Designing a minibinder against cerato-platanin

The target is cerato-platanin from Marasmiaceae.

Target sequence: MKFISLLNSLALATATLAVDVAWDSAYDNPNGALTTVACSTGANGLITRFNFQKFSDIPSFPFIGGAPNILGFDSPACGACWEISYTNETGITKTVHFTGIDVGGTNFVTGQGALNQLTNGRAVELGIAPVTATAVGASACGLPA

Starting binder: RRRRRRRRRRILRMYREFLKMFKEYIEQYNIIREAYRETGDPDLKNELVYIFRMFLRFRKYERYYRRFQ

Predicted starting complex, target first:
Amino acid sequence: MKFISLLNSLALATATLAVDVAWDSAYDNPNGALTTVACSTGANGLITRFNFQKFSDIPSFPFIGGAPNILGFDSPACGACWEISYTNETGITKTVHFTGIDVGGTNFVTGQGALNQLTNGRAVELGIAPVTATAVGASACGLPA
Amino acid sequence: RRRRRRRRRRILRMYREFLKMFKEYIEQYNIIREAYRETGDPDLKNELVYIFRMFLRFRKYERYYRRFQ
């Protein structure tokens, strides 16, 4: 009873991060080459795993870019899917599904266009936007498991 | 002489220096972000944006060095 309830609670509990999203316009380019990012070749890279070549091959494009748990080339965090939510000053929330493909430092890093979609046109004004991010299954980003 | 071995050793040394700078970036960003969260000081937010732009330059060097590995 209590052990089953604890396991059910643990199965429902997902890691949610209070982090920032910044932008780099390189991720706006649908023809951007995956060879330019950390998740390119190697066992975990998206070229190797999916035979993708360019950013628009990623199903969640334009919601791709740097993630804080991708520390370098061929990170085991490559291709992870995130549910990222931005809430503005009036309490309106927008949510996207984002695929991590690159080193983000301590931030998520999207294209300017993607951040404008998340912030209703305020990527440049904000520079960096506070968000919540929850790891979700790869299928939410259109990737196989 | 083995020019490839000297070049490889130089590239590895530069990559190690990049990783050190990357760690320092993360530490500095987190310190300033915590101060910004506590105060709401817009100057601290401007500093976060500035430091993030420095990170983009560091990441550019990581990509450069990776091409030689």

All structures and binding effects described here are computed predictions, not experimental measurements.

1. What does Arg33→Leu do in the binder's first helix? It is predicted to weaken binding. Arginine only grazes the target around Asp20, but with leucine other hydrogen bonds disappear, including binder Tyr29 to target Asp20 and binder Asn30 to target Thr106. The arginine may support its neighbors, and the starting design remains the parent.

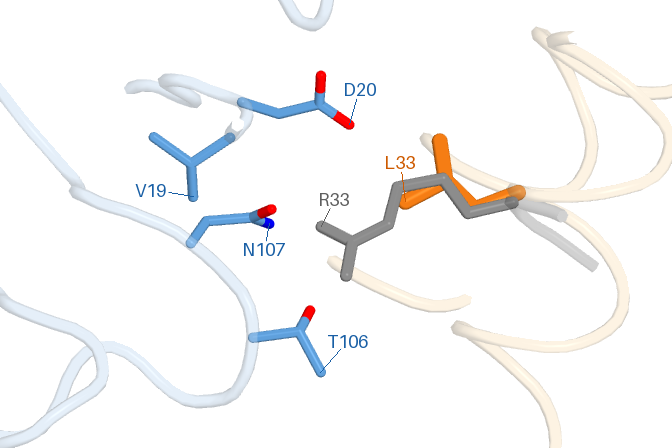
Arg33→Leu, with the old side chain gray, the new one orange, and target Val19, Asp20, Thr106 and Asn107 blue. Only one of the repeated predictions is pictured each time, with dashes for its possible hydrogen bonds; the text follows the consensus of the predictions, so the two can differ.

2. How does Val49→Ile fare in the second helix? It is predicted to be tolerated, without gain. Both side chains rest against target Gly127 and Ile128, although binder Lys45 loses its hydrogen bond to the latter's backbone. Valine stays.

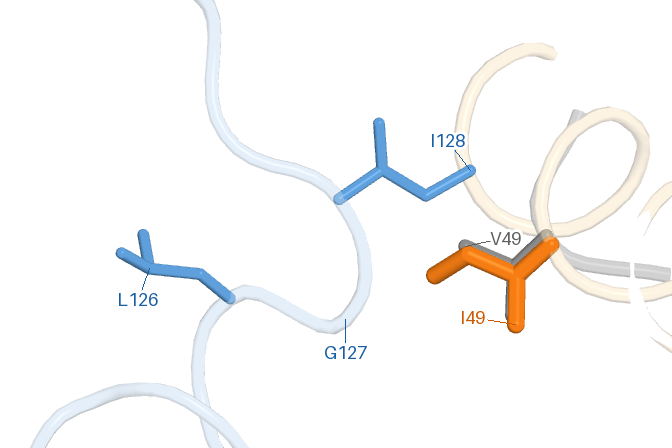
Val49→Ile beside target Leu126, Gly127 and Ile128.

3. What about Val49→Phe/Leu56→Ala/Arg59→Gln? This variant is expected to reduce affinity sharply. In the parent, Leu56 lies against target Asp24, and Arg59 forms salt bridges with target Asp24 and Asp102. Losing that charge pairing is a plausible cause, but the variant cannot be placed reliably on the target.

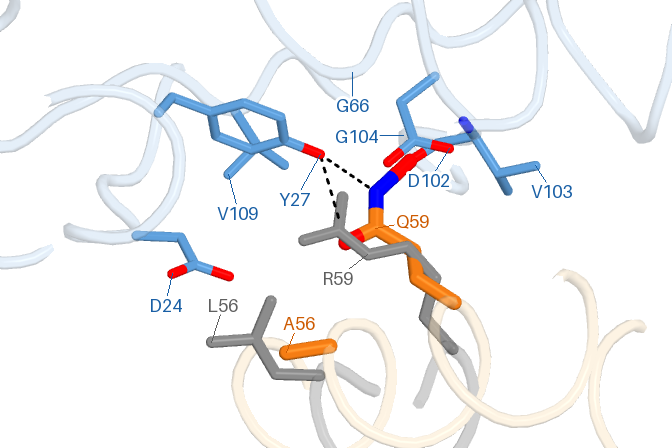
Arg59→Gln and Leu56→Ala near target Asp24, Tyr27 and Asp102.

4. Does Asn30→Ser/Phe52→Asn/Phe55→Met change binding? It is predicted to be highly damaging. The binder gives up aromatic packing against target Ala22, Trp23 and Val109 at position 52, and against target Val103 to Gly105 at position 55. Its Ser30 also drops the hydrogen bond to target Thr106. A new bond from binder Asn52 to target Asn107 apparently cannot compensate.

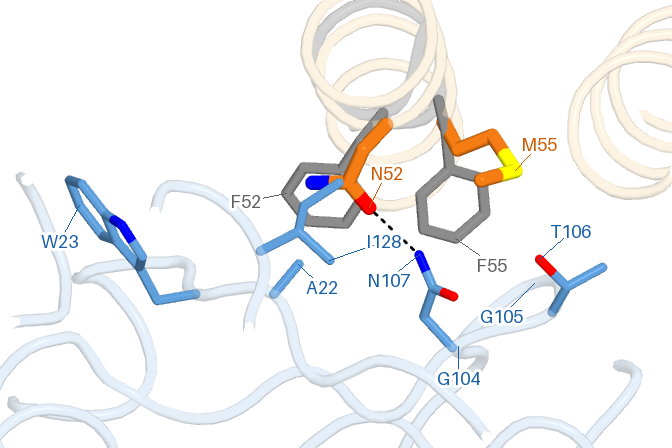
Phe52→Asn and Phe55→Met near target Ala22, Trp23, Gly105 and Asn107.

5. What follows from Phe22→Tyr/Lys45→Trp/Arg63→Glu? Binding is predicted to weaken greatly, and no dependable complex emerges. The substitutions remove a lysine that bonds to the backbone of target Leu126 and Ile128, and reverse a charge paired with target Asp102. Either could matter, as could the hydroxyl added near target Val103.

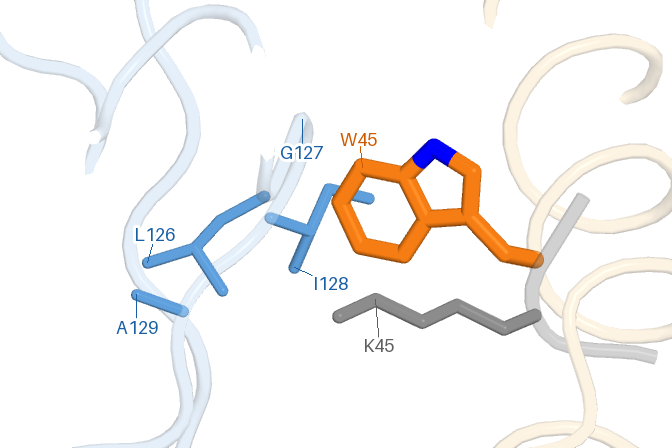
Lys45→Trp, overlaid on the parent's pose, with target Leu126 to Ala129.

6. What happens with Phe52→Trp alone? It is expected to hurt badly. The binder's phenylalanine fits against target Ala22, Trp23 and Val109, and the larger indole may not suit that space. With the variant's placement uncertain, this remains an inference.

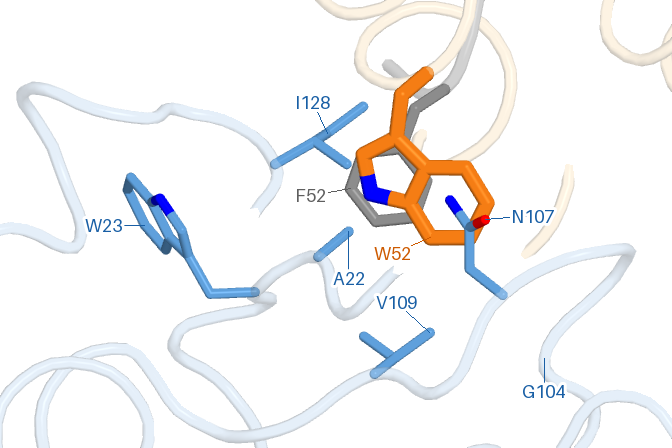
Phe52→Trp among target Ala22, Trp23 and Val109.

7. How does Phe22→Val/Arg33→Glu/Phe55→Asp compare with the parent? It is far inferior by the score, with no trustworthy binding geometry. The rings covering target Val103 and Gly105 are gone, and acids arrive near that uncharged patch and near target Asp20. Lost packing and unfavorable charge may both contribute.

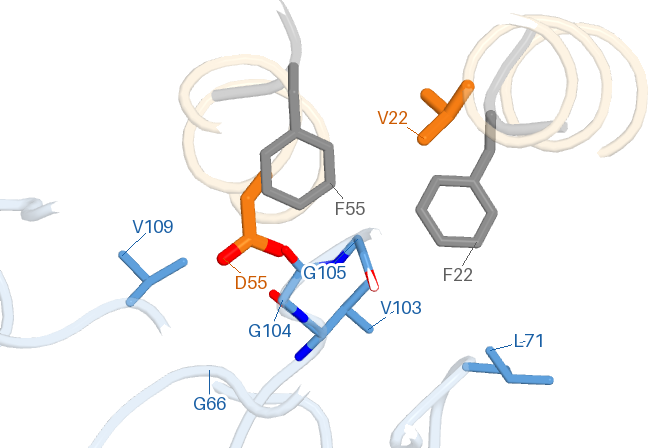
Phe55→Asp and Phe22→Val, overlaid on the parent's pose, with target Val103, Gly104 and Gly105.

8. And Asn30→Gln/Phe52→Leu/Arg63→Ser? This combination is expected to reduce affinity substantially. Binder Leu52 reaches target Ala22 but no longer Trp23 or Val109. Binder Ser63 keeps the backbone hydrogen bond to target Thr36 but cannot form the salt bridge to Asp102. Glutamine trades a hydrogen bond with target Thr106 for packing, so each substitution gives something up.

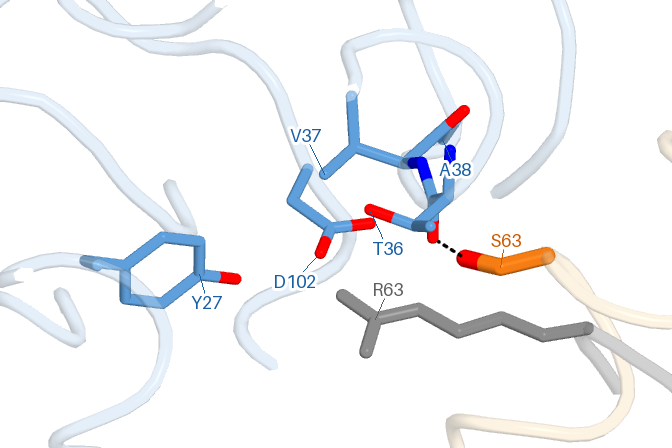
Arg63→Ser near target Thr36, Val37 and Asp102.

9. What does Arg59→Gln do by itself? It is predicted to weaken binding severely. Glutamine preserves the hydrogen bonds to target Tyr27 and the Val103 backbone, but loses the salt bridges to target Asp24 and Asp102, along with packing on Val103. Hydrogen bonding alone seems insufficient at this acidic site.

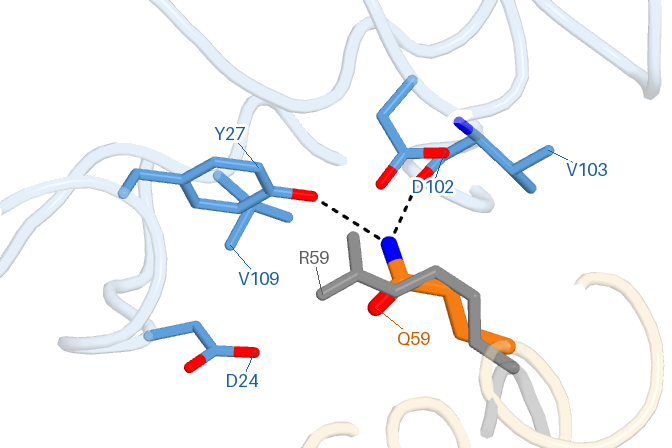
Arg59→Gln with target Asp24, Tyr27, Asp102 and Val103.

10. Does Glu62→Leu matter, further along the second helix? It is predicted to strengthen binding, and this variant becomes the parent. Leucine only brushes target Gly72, Phe73 and Val103, while binder Arg63 gains packing against target Val37. Such light contacts explain little, though removing a charge beside nonpolar surface may be favorable.

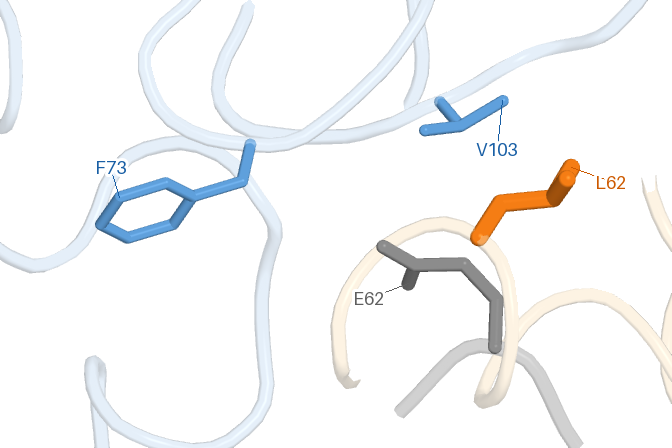
Glu62→Leu beside target Phe73 and Val103.

11. How does the new parent respond to Ile26→Asp/Leu62→Phe/Arg66→Gly? The set is expected to hurt. Binder Phe62 settles against target Val103, but binder Phe22 loses its contact there. Aspartate replaces packing on target Gly105 and Thr106 with a hydrogen bond, and glycine scarcely reaches target Phe73. The individual effects cannot be separated here.

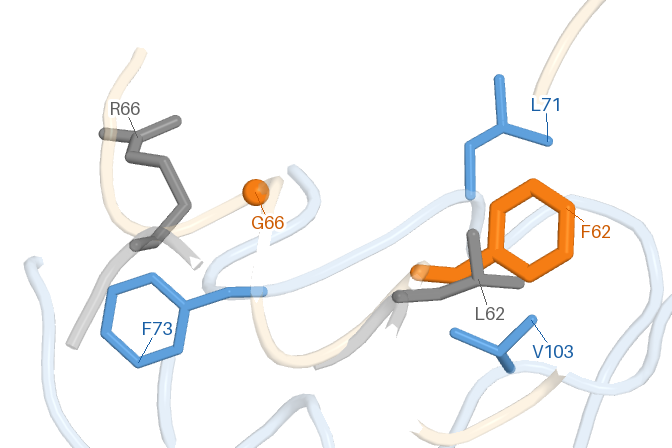
Leu62→Phe and Arg66→Gly near target Leu71, Phe73 and Val103.

12. What is the effect of Arg59→His? It is predicted to be very damaging, and leaves the binder without a convincing placement. Histidine is shorter than arginine and mostly neutral, so, like glutamine, it probably cannot satisfy target Asp24 and Asp102.

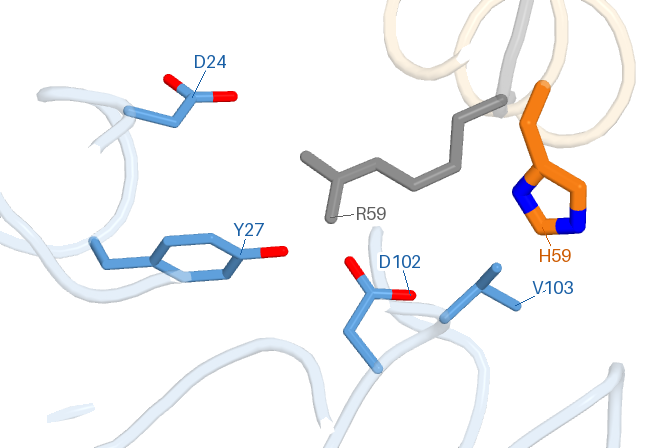
Arg59→His with target Asp24, Tyr27 and Asp102.

13. How does Ile26→Asp fare alone? It is expected to reduce affinity greatly. Aspartate bonds to the backbone of target Thr106 but leaves Gly105, and binder Phe22, Phe52 and Leu56 all lose some packing. A charge here may unsettle the wider interface. The smaller penalty in variant 11 suggests that the cost depends on the accompanying substitutions.

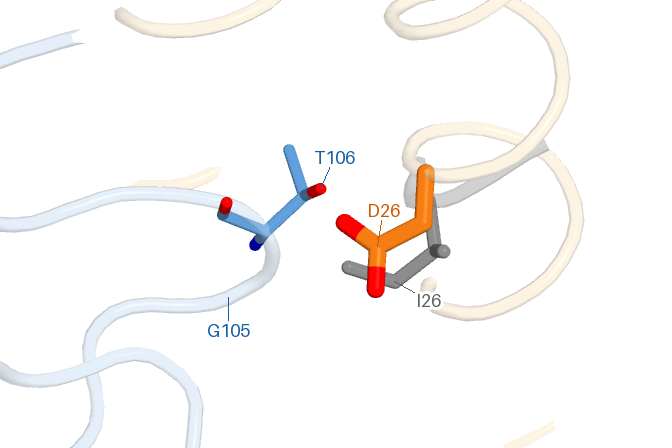
Ile26→Asp beside target Gly105 and Thr106.

14. What about Asn30→Arg, one helical turn along? It is inferior by the score. Asparagine hydrogen-bonds to target Thr106, whereas arginine finds no lasting partner, perhaps because it is too long for that short reach.

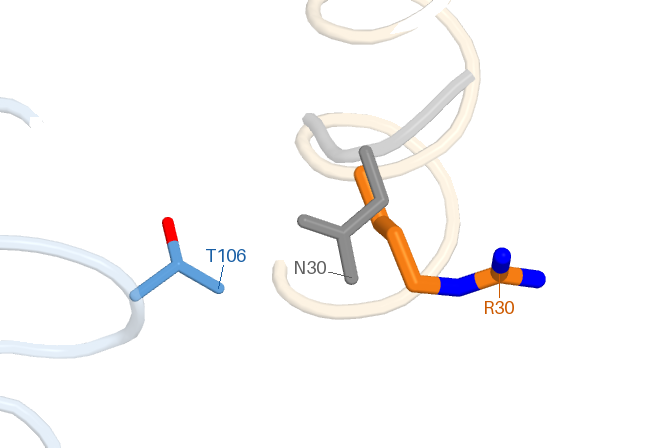
Asn30→Arg beside target Thr106.

15. Does Ile26→Val make a difference? It is predicted to be roughly neutral, and isoleucine is kept. Valine gives up most of the packing against target Gly105 and Thr106, which suggests that aspartate's penalty comes more from its charge than from its smaller size.

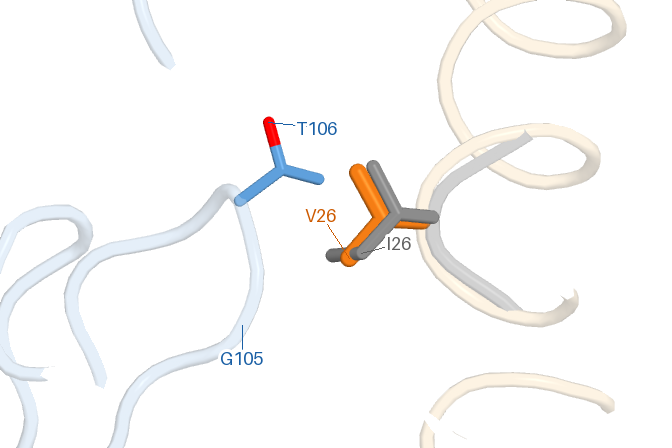
Ile26→Val beside target Gly105 and Thr106.

16. Where does Phe55→Leu/Leu62→Gln/Arg66→Asp lead? It is predicted to weaken binding markedly. Binder Gln62 gains packing and a backbone hydrogen bond at target Leu71. However, binder Leu55 loses hold of target Val103 to Gly105, and binder Asp66 leaves target Phe73. A flat ring may cover the glycine-rich loop better than leucine does, though this variant does not isolate that effect.

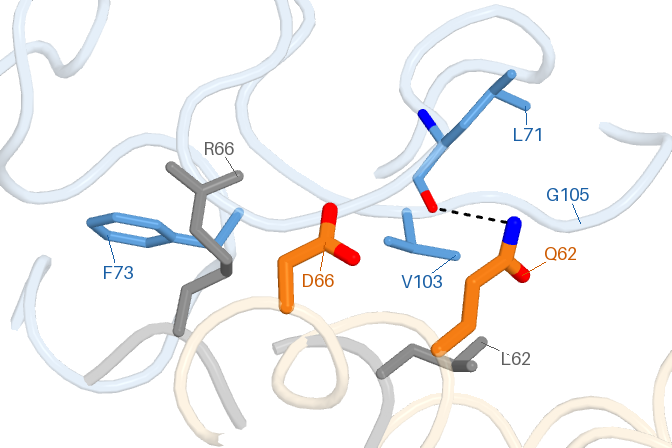
Leu62→Gln and Arg66→Asp near target Leu71, Phe73 and Val103.

17. What comes of Tyr29→Arg/Phe55→Trp/Arg63→Lys? The result is far inferior by the score, and its docking is unresolved. The parent's Tyr29 hydrogen-bonds to target Asp20 and Asn107 while lying against Ile128, a double role that arginine may not fill. Tryptophan could also crowd the target loop around Gly104, but no single substitution can be blamed.

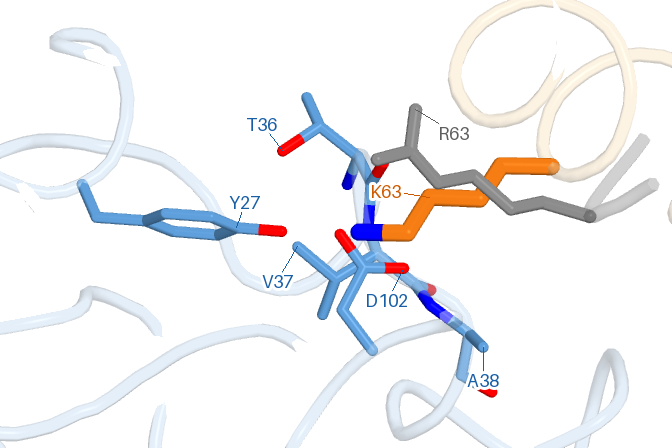
Arg63→Lys, overlaid on the parent's pose, with target Thr36, Val37, Ala38 and Asp102.

18. What does Arg67→Thr do near the binder's C terminus? It is predicted to be tolerated, but is not carried forward. Arginine only skims target Phe73 in this parent and threonine makes no steady contact, so there seems little to lose.

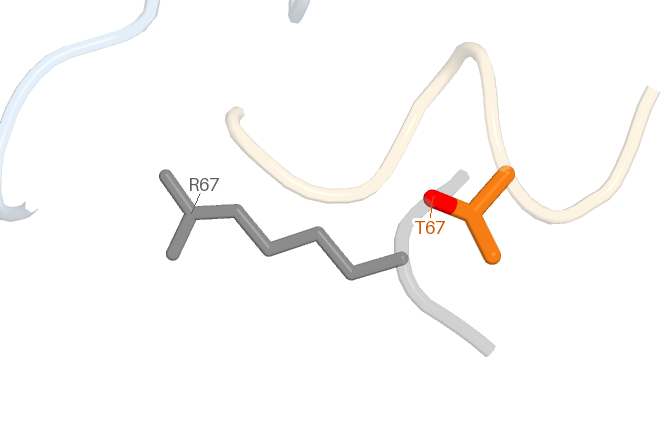
Arg67→Thr, with the parent overlaid on the new pose and no target residue close enough to draw.

19. How does Arg37→Tyr/Arg63→Lys/Arg66→Gly fare? It is expected to enhance affinity, and is adopted. Where arginine hardly met the target, binder Tyr37 hydrogen-bonds to target Asp20 and rests on Pro130. Binder Lys63 keeps the bonds to target Thr36 and Asp102 and adds packing against Asp102 and Val103. Glycine largely releases target Phe73, which binder Arg67 takes up. Lys63 and Gly66 both appeared in poorer variants of the binder, so the credit belongs to the combination.

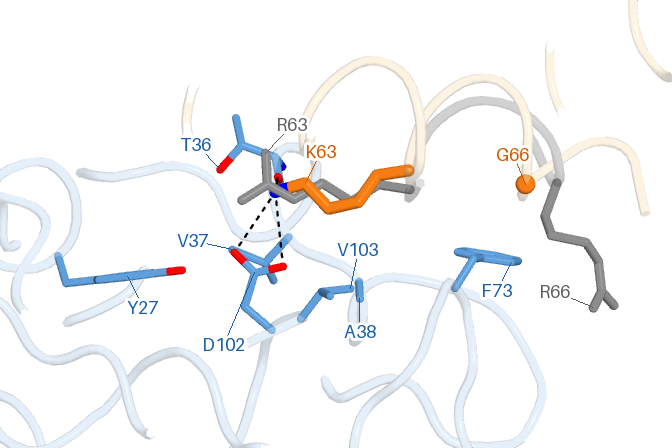
Arg63→Lys and Arg66→Gly near target Thr36, Phe73, Asp102 and Val103.

The best design overall is variant 19, which carries Arg37→Tyr/Glu62→Leu/Arg63→Lys/Arg66→Gly. It has a confidently modelled interface and is far superior to the start by the score.

Final binder: RRRRRRRRRRILRMYREFLKMFKEYIEQYNIIREAYYETGDPDLKNELVYIFRMFLRFRKYLKYYGRFQ

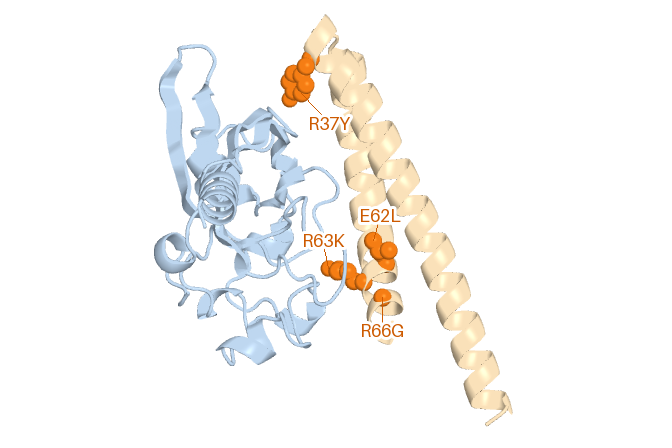
The final complex, with the target pale blue, the binder pale orange and side chains that differ from the start as orange spheres.

The predictions favor a binder that brings positive charge to target Asp24 and Asp102. Arginine at binder position 59 is the clearest preference, since neither glutamine nor histidine replaces it. At position 63, either arginine or lysine can pair with target Asp102 while bonding to the Thr36 backbone.

Beside those charges, the predictions favor closely fitted nonpolar side chains. Binder Phe52 covers target Ala22, Trp23 and Val109, while binder Phe22 and Phe55 cover the target loop from Val103 to Gly105, although the evidence for these last two comes only from combined substitutions. Valine or isoleucine serves at binder positions 26 and 49.

Toward the edges, the favored design directs Tyr29, Arg33 and Tyr37 at target Asp20, bonds its Lys45 to the backbone of target Leu126 and Ile128, and has leucine instead of glutamate at position 62. The binder changes to avoid, by these predictions, are a neutral residue at 59, tryptophan at 52, aspartate at 26, arginine at 30, leucine at 33, and combinations that strip away the central phenylalanines.